Mutating an antibody Fv against a DUF4325 domain

The target was a DUF4325 domain-containing protein from Pseudomonadota, possibly a single domain of the full protein. Its binding site combined loops bearing acidic and aromatic residues with a neighboring helical surface.

Target sequence: MINNKITIDVSQFSEDPWGRDEQDNPISSGAAFRKQYLIEAFNQYDKVIVDFSKLQDMPDSGFLGESFVGLVKHDGFTYEEVLKKLVVLPQDEFYPITVEQIITLARDEYKRVNMQGK

Starting heavy-chain and light-chain variable domains: VH: EVQLVQSGAEVKKPGSSVKVSCKASGGTFGDYIISWVRQAPGQGLEWMGGIFVKLGRTNYAQKFQGRVTITADESTSTAYMELSSLRSEDTAVYYCARRDDSDDGKIDSWGQGTLVTVSS VL: NFMLTQPHSVSESPGKTVTISCTRSSGKIVPRRVYWYQQRPGSAPTTVIYRGNKLASGVPDRFSGSIDSSSNSASLTISGLKTEDEADYYCQSIGKNHLSLVFGGGTKLTVL

Predicted structure:
Amino acid sequence: MINNKITIDVSQFSEDPWGRDEQDNPISSGAAFRKQYLIEAFNQYDKVIVDFSKLQDMPDSGFLGESFVGLVKHDGFTYEEVLKKLVVLPQDEFYPITVEQIITLARDEYKRVNMQGK
Amino acid sequence: EVQLVQSGAEVKKPGSSVKVSCKASGGTFGDYIISWVRQAPGQGLEWMGGIFVKLGRTNYAQKFQGRVTITADESTSTAYMELSSLRSEDTAVYYCARRDDSDDGKIDSWGQGTLVTVSS
Amino acid sequence: NFMLTQPHSVSESPGKTVTISCTRSSGKIVPRRVYWYQQRPGSAPTTVIYRGNKLASGVPDRFSGSIDSSSNSASLTISGLKTEDEADYYCQSIGKNHLSLVFGGGTKLTVL
Repeated sequence: MINNKITIDVSQFSEDPWGRDEQDNPISSGAAFRKQYLIEAFNQYDKVIVDFSKLQDMPDSGFLGESFVGLVKHDGFTYEEVLKKLVVLPQDEFYPITVEQIITLARDEYKRVNMQGK
Repeated sequence: EVQLVQSGAEVKKPGSSVKVSCKASGGTFGDYIISWVRQAPGQGLEWMGGIFVKLGRTNYAQKFQGRVTITADESTSTAYMELSSLRSEDTAVYYCARRDDSDDGKIDSWGQGTLVTVSS
Repeated sequence: NFMLTQPHSVSESPGKTVTISCTRSSGKIVPRRVYWYQQRPGSAPTTVIYRGNKLASGVPDRFSGSIDSSSNSASLTISGLKTEDEADYYCQSIGKNHLSLVFGGGTKLTVL
């Protein structure tokens, strides 16, 4: 069977994506990217390939967090779903590890806070 | 507010190693990137590498790859930079620097610097 | 990655205006990723300008930053020059990933 997958070319959204939301970046924030591309992709596909390879520079941690952790915090996905479906390009020594670490840190913080109470 | 306090000056022989510490006080350590920047006498600032503290993930400038090791201990709020196979051109002031939490390109705190002198 | 090139030294008289350039060697200069630092002898650097044109807290408004896309450069401008402005000035940007930093070679400002 062929797995159902989509590739999102981030450069088609923006040449310089950065910042969490419109207060940081009114044009191409992580919140905007999530709303325009990621929610639909994560609902419809088994694998969501997010391709940063055409960007000059890696987006900041605010963009990456709001894009991927925001799916869990705002759009009803689980951390397990996001980690299972998400593939980032390029598969260099920076992008996959950075994105995975941002997501897993948020997951581990959530578990720690909710297990110990607030 | 946040202060970065580095270990004291060191005199080293060629071929040895040095390990410089950088202790953060008055703020949160684990959510930050700690960068190491050196400055040889009369020269400019040179980025050596950095660590995302909570993740333990490092990145080194290619010039130092294989000779530099950056680590962090979140429990003591201390980062370390170790430079091996020292030579005279490694004589410099070594700075640690903390990246801003809302703008991870901006340095918001610098350590006082640690002079490392490499001489025979 | 890329390099940031600054003039080695500049000088100007008190009360005048000086501009220090910072030119990016490859790829486009990104205004929001340009930072400027002042370093006085014997001291650690301090931030003067962030995100290309924003003043750091406590920095006099006679300091300003700008970007020139056509020359692929950033500039630090100091008006009403004072003897206390005599220092080394560095531009900085972000490399390929958010861990790596790129510094310009530095500019020694002399106030005559």

All structures and binding effects described here were predicted by a model, and none was measured in an experiment. Residues are numbered sequentially along each chain.

In the starting design, heavy-chain F52, K54 and L55 of CDR-H2 gathered around target L105. Heavy-chain R57 hydrogen-bonded to target T98 and Q101, and heavy-chain D104 to target S61. Light-chain R32 and R33 formed salt bridges with target D16 and D57, respectively. This design was the first lead, and each variant was built on the current lead and compared with it.

The first variant combined light-chain R51→L and K96→M, and its predicted binding was far weaker. R51, in CDR-L2, had rested against target W18, while K96, in CDR-L3, had only grazed target M58. Arginine can stack favorably on tryptophan, but the variant could not be placed reliably on the target, so the cause remained uncertain.

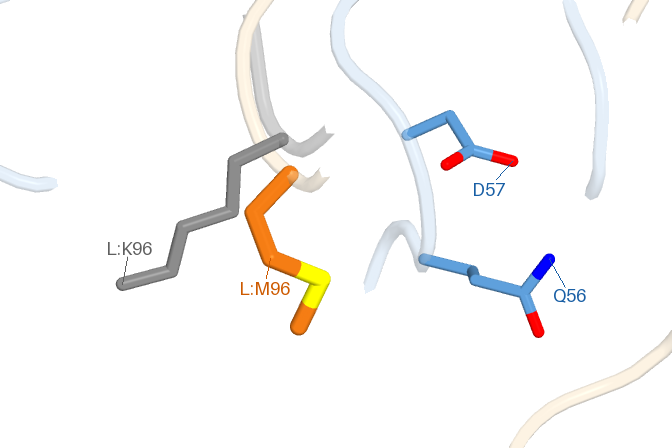
Light-chain K96→M near target Q56 and D57, with the old side chain in gray, the new one in orange and target residues in blue. Throughout, dashed lines are the polar contacts of just the one model drawn; a bond that most other predictions lack is treated as absent in the text.

Light-chain R33→W with K96→H was computed to be unfavorable. Besides pairing with target D57, R33 in CDR-L1 had hydrogen-bonded to the backbone of target M58. Tryptophan is bulky and uncharged, but without a dependable structure its effect could not be traced.

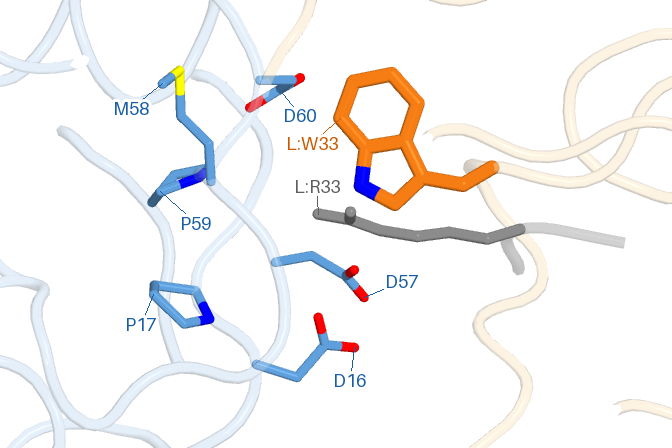
Light-chain R33→W beside target D16, D57 and M58.

A variant carrying heavy-chain K54→F and light-chain K96→I was expected to be a much weaker binder. The lysines had lain by target L105 and M58, respectively, and again no trustworthy complex emerged. All three variants so far had replaced light-chain K96, which cast suspicion on that change without isolating it.

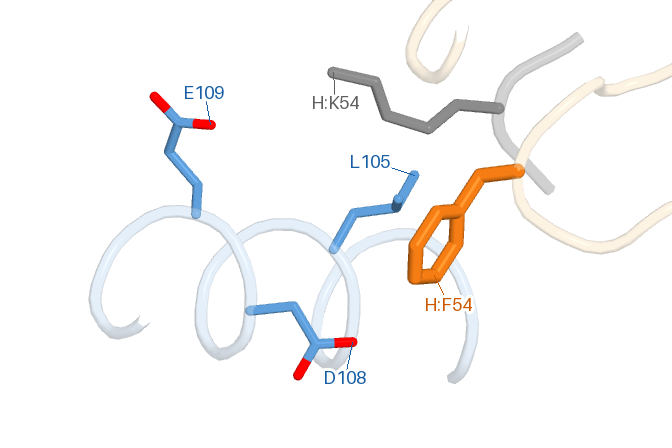
Heavy-chain K54→F near target L105, D108 and E109.

Heavy-chain R57→I with light-chain L99→I scored above the starting design in the model and became the current lead. I57 exchanged arginine's hydrogen bonds for packing against target I97 and T98, a plausible fit for a branched hydrophobic side chain. Nearby, heavy-chain F52 shifted from target L105 to S61, and heavy-chain L55 left L105 while gaining contact with target I102 and a backbone hydrogen bond to Q101. Light-chain I99 made no consistent contact, though an indirect contribution was possible.

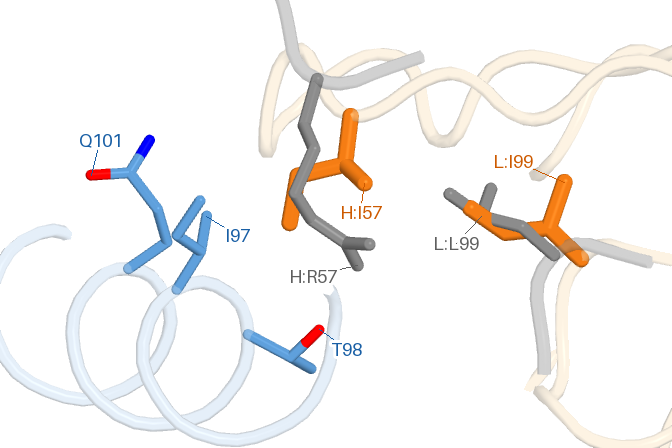
Heavy-chain R57→I and light-chain L99→I, shown with target I97, T98 and Q101.

With heavy-chain K54→V and light-chain G27→T, predicted binding was much weaker. Both added packing, V54 against target L105 and T27, in CDR-L1, against target Q56, and heavy-chain D104 gained contacts with target D60 and S61. However, heavy-chain F52 and L55 lost their newly acquired contacts, which may have outweighed those gains.

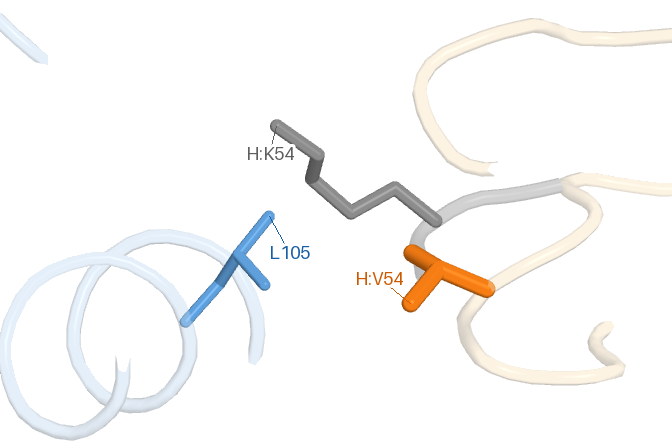
Heavy-chain K54→V beside target L105.

Heavy-chain D101→I and light-chain G27→N made the design far less likely to bind, by the model. D101, in CDR-H3, had hydrogen-bonded to both the side chain and backbone of target S61. Isoleucine's side chain cannot form such bonds and only brushed the site, a likely cost. N27 reached target Q56, but heavy-chain L55 again lost its bond to target Q101 and its contact with I102.

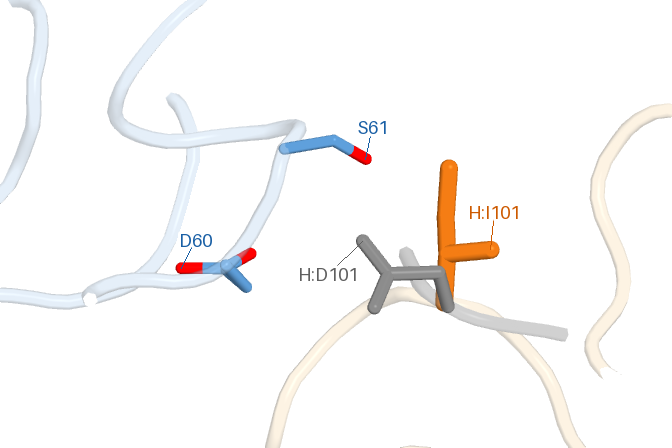
Heavy-chain D101→I beside target D60 and S61.

Pairing heavy-chain L55→Y with light-chain G27→T left predicted binding about unchanged, and neither mutation was kept. The tyrosine spanned target Q101, I102 and L105 but lacked the backbone hydrogen bond, while T27 again met target Q56. The salt bridge to target D57 passed from light-chain R33 to R24. Because T27 was tolerated here, heavy-chain K54→V seemed the likelier liability in the earlier pairing.

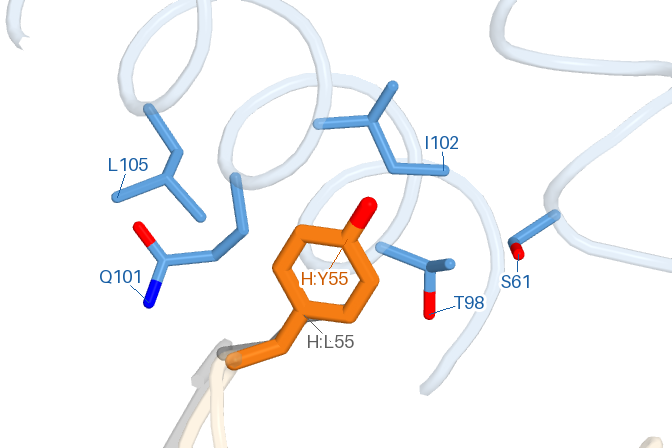
Heavy-chain L55→Y near target Q101, I102 and L105.

The reversion heavy-chain I57→R, together with heavy-chain D103→G, was computed to be favorable, and both mutations were carried forward. Arginine now hydrogen-bonded to the backbone of target E93 and lay along I97 and Q101, a different arrangement from its original one. D103 had made no lasting contact, whereas G103 lightly touched target W18 and R20, and heavy-chain D101 settled against target D60. Removing a carboxylate near acidic loops, or adding flexibility, may have helped CDR-H3 approach.

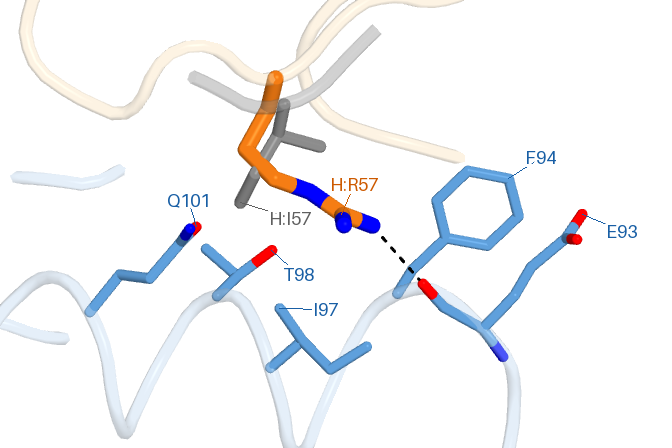
Heavy-chain I57→R near target E93, I97 and Q101.

The variant with heavy-chain S102→D and light-chain H98→Y scored below the current lead in the model. D102 turned a glancing contact into a salt bridge with target R20 and packing against G62, while Y98 kept the contact with target M58 and added T98. These apparent gains did not explain the result.

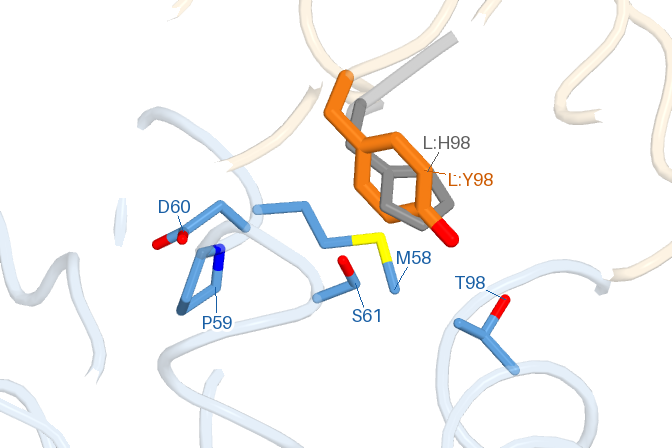
Light-chain H98→Y near target M58, D60 and T98.

Heavy-chain N59→R with light-chain R33→F was computed to be roughly neutral, so the current lead stood. R59 made fuller contact with target F94, and F33 stayed against target D57 without the salt bridge or the bond to the M58 backbone. Light-chain H98 took over that hydrogen bond, suggesting that other contacts could compensate for the loss of R33.

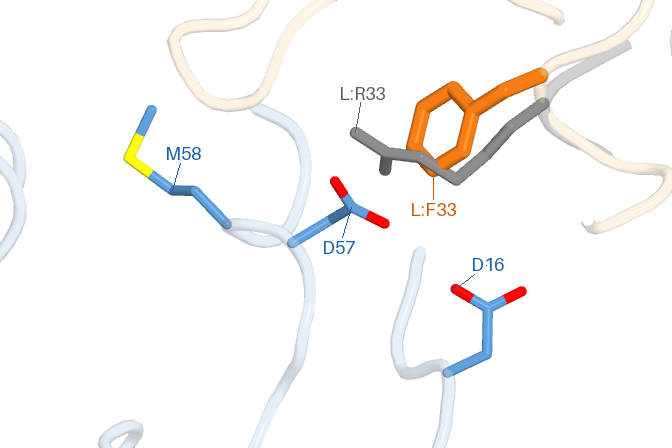
Light-chain R33→F beside target D16, D57 and M58.

Heavy-chain G103→Q and light-chain R51→W gave what was expected to be a weaker binder. W51 still lay against target W18, and Q103 scarcely reached target R20. Elsewhere, heavy-chain L55, R57 and D101 lost packing against target I102, Q101 and D60, respectively. The D60 contact had arrived with G103, so restoring a side chain there may have displaced the loop.

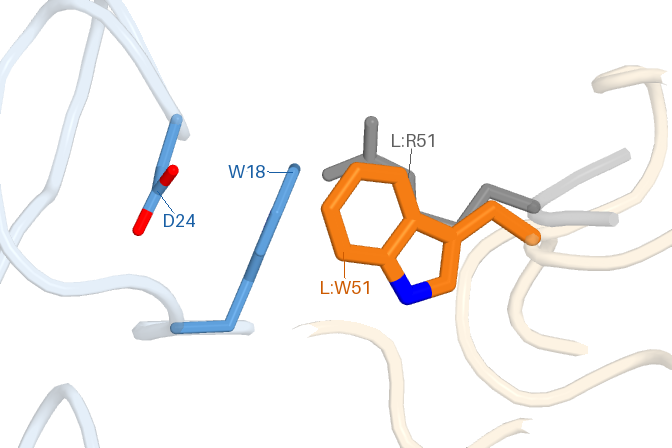
Light-chain R51→W near target W18 and D24.

Predicted binding was stronger with heavy-chain F52→Q and light-chain G27→L, and this variant became the current lead. Glutamine hydrogen-bonded to target S61, where phenylalanine had offered only packing, and leucine covered target Q56, which glycine had hardly reached. In the heavy chain, D101 now met the target S61 backbone through its own backbone but no longer packed against D60, while S102 and G103 gained hydrogen bonds to target G62 and D60. This polar network plausibly helped, although the two mutations could not be credited separately.

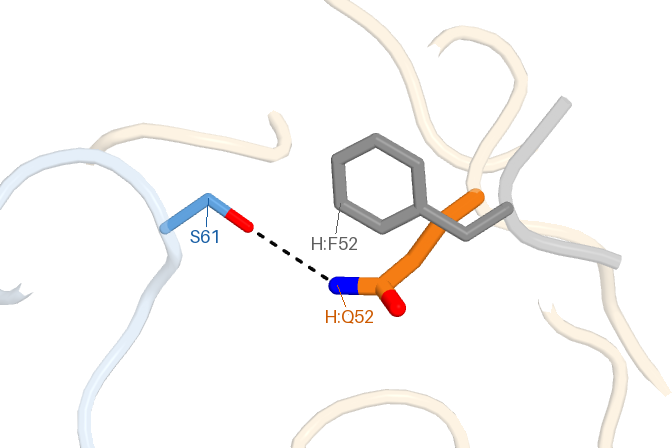
Heavy-chain F52→Q beside target S61.

Light-chain L27→G with H98→F was less likely to bind, by the model. Glycine gave up most of the contact with target Q56. Whereas H98 had rested on target D60, phenylalanine also spread over M58, S61, F94 and T98. Heavy-chain Q52 and D101 each lost a hydrogen bond to target S61, so the larger ring may have disturbed the polar network.

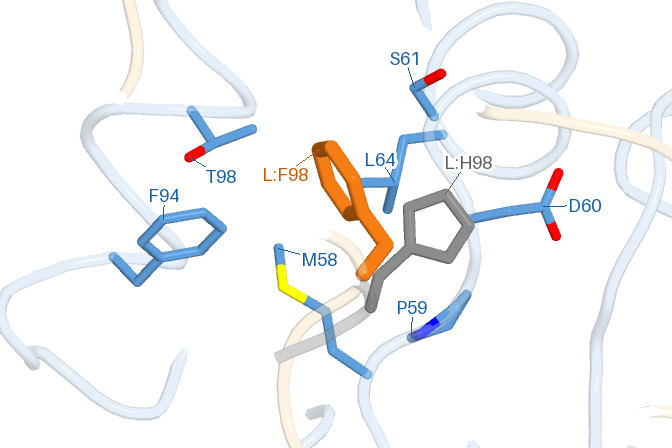
Light-chain H98→F among target M58, D60, S61, F94 and T98.

Light-chain I94→K with H98→P was computed to be strongly unfavorable. K94, replacing a residue at the edge of the interface, formed a salt bridge with target D57 and a hydrogen bond to the M58 backbone. Proline contacted target M58 in place of D60, and light-chain R32 lost its salt bridge to target D16 and its packing on W18. Those losses, or proline's constraint on CDR-L3, may have outweighed the new bonds.

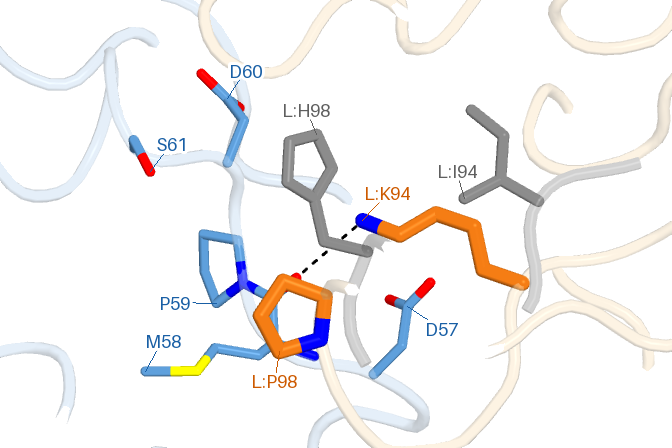
Light-chain H98→P and I94→K near target D57, M58 and D60.

The best design overall carried heavy-chain F52→Q and D103→G with light-chain G27→L and L99→I, heavy-chain position 57 having returned to arginine. Its predicted binding was far stronger than that of the starting design, and its interface was modelled with confidence.

Final sequences: VH: EVQLVQSGAEVKKPGSSVKVSCKASGGTFGDYIISWVRQAPGQGLEWMGGIQVKLGRTNYAQKFQGRVTITADESTSTAYMELSSLRSEDTAVYYCARRDDSGDGKIDSWGQGTLVTVSS VL: NFMLTQPHSVSESPGKTVTISCTRSSLKIVPRRVYWYQQRPGSAPTTVIYRGNKLASGVPDRFSGSIDSSSNSASLTISGLKTEDEADYYCQSIGKNHISLVFGGGTKLTVL

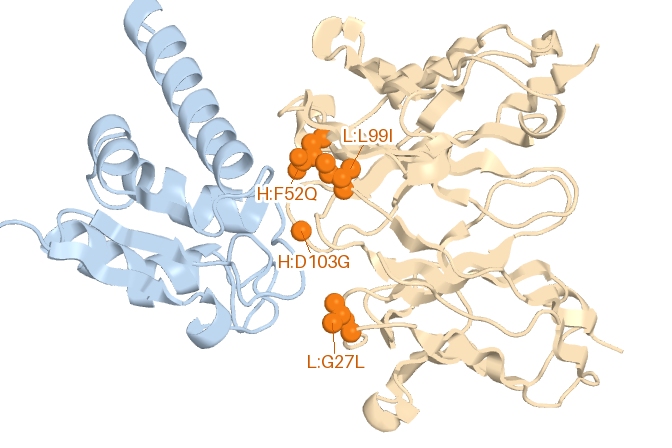
The final complex, with the target in pale blue, the binder in pale orange and side chains that differ from the start as orange spheres.

Taken together, the predictions favored hydrogen-bonding partners for target D60, S61 and G62, supplied by heavy-chain Q52, D101, S102 and the backbone of G103. Along the target helix bearing I97, Q101 and I102, they favored aliphatic packing from heavy-chain L55 and from position 57, where both arginine and isoleucine appeared in improved variants. On the target loops, they favored light-chain L27 against Q56, light-chain R32 and R33 opposite D16 and D57, and light-chain R51 against W18, although R33 was replaceable in one pairing.

Because mutations came in pairs, the cautions were less certain. The predictions disfavored variants that put a hydrophobic residue at heavy-chain 54 or 101, enlarged heavy-chain S102 or G103, or replaced light-chain R51, K96 or H98. Extra packing or a new salt bridge was often not enough, and the favored design kept both the hydrogen bonds around target S61 and the contacts along the helix.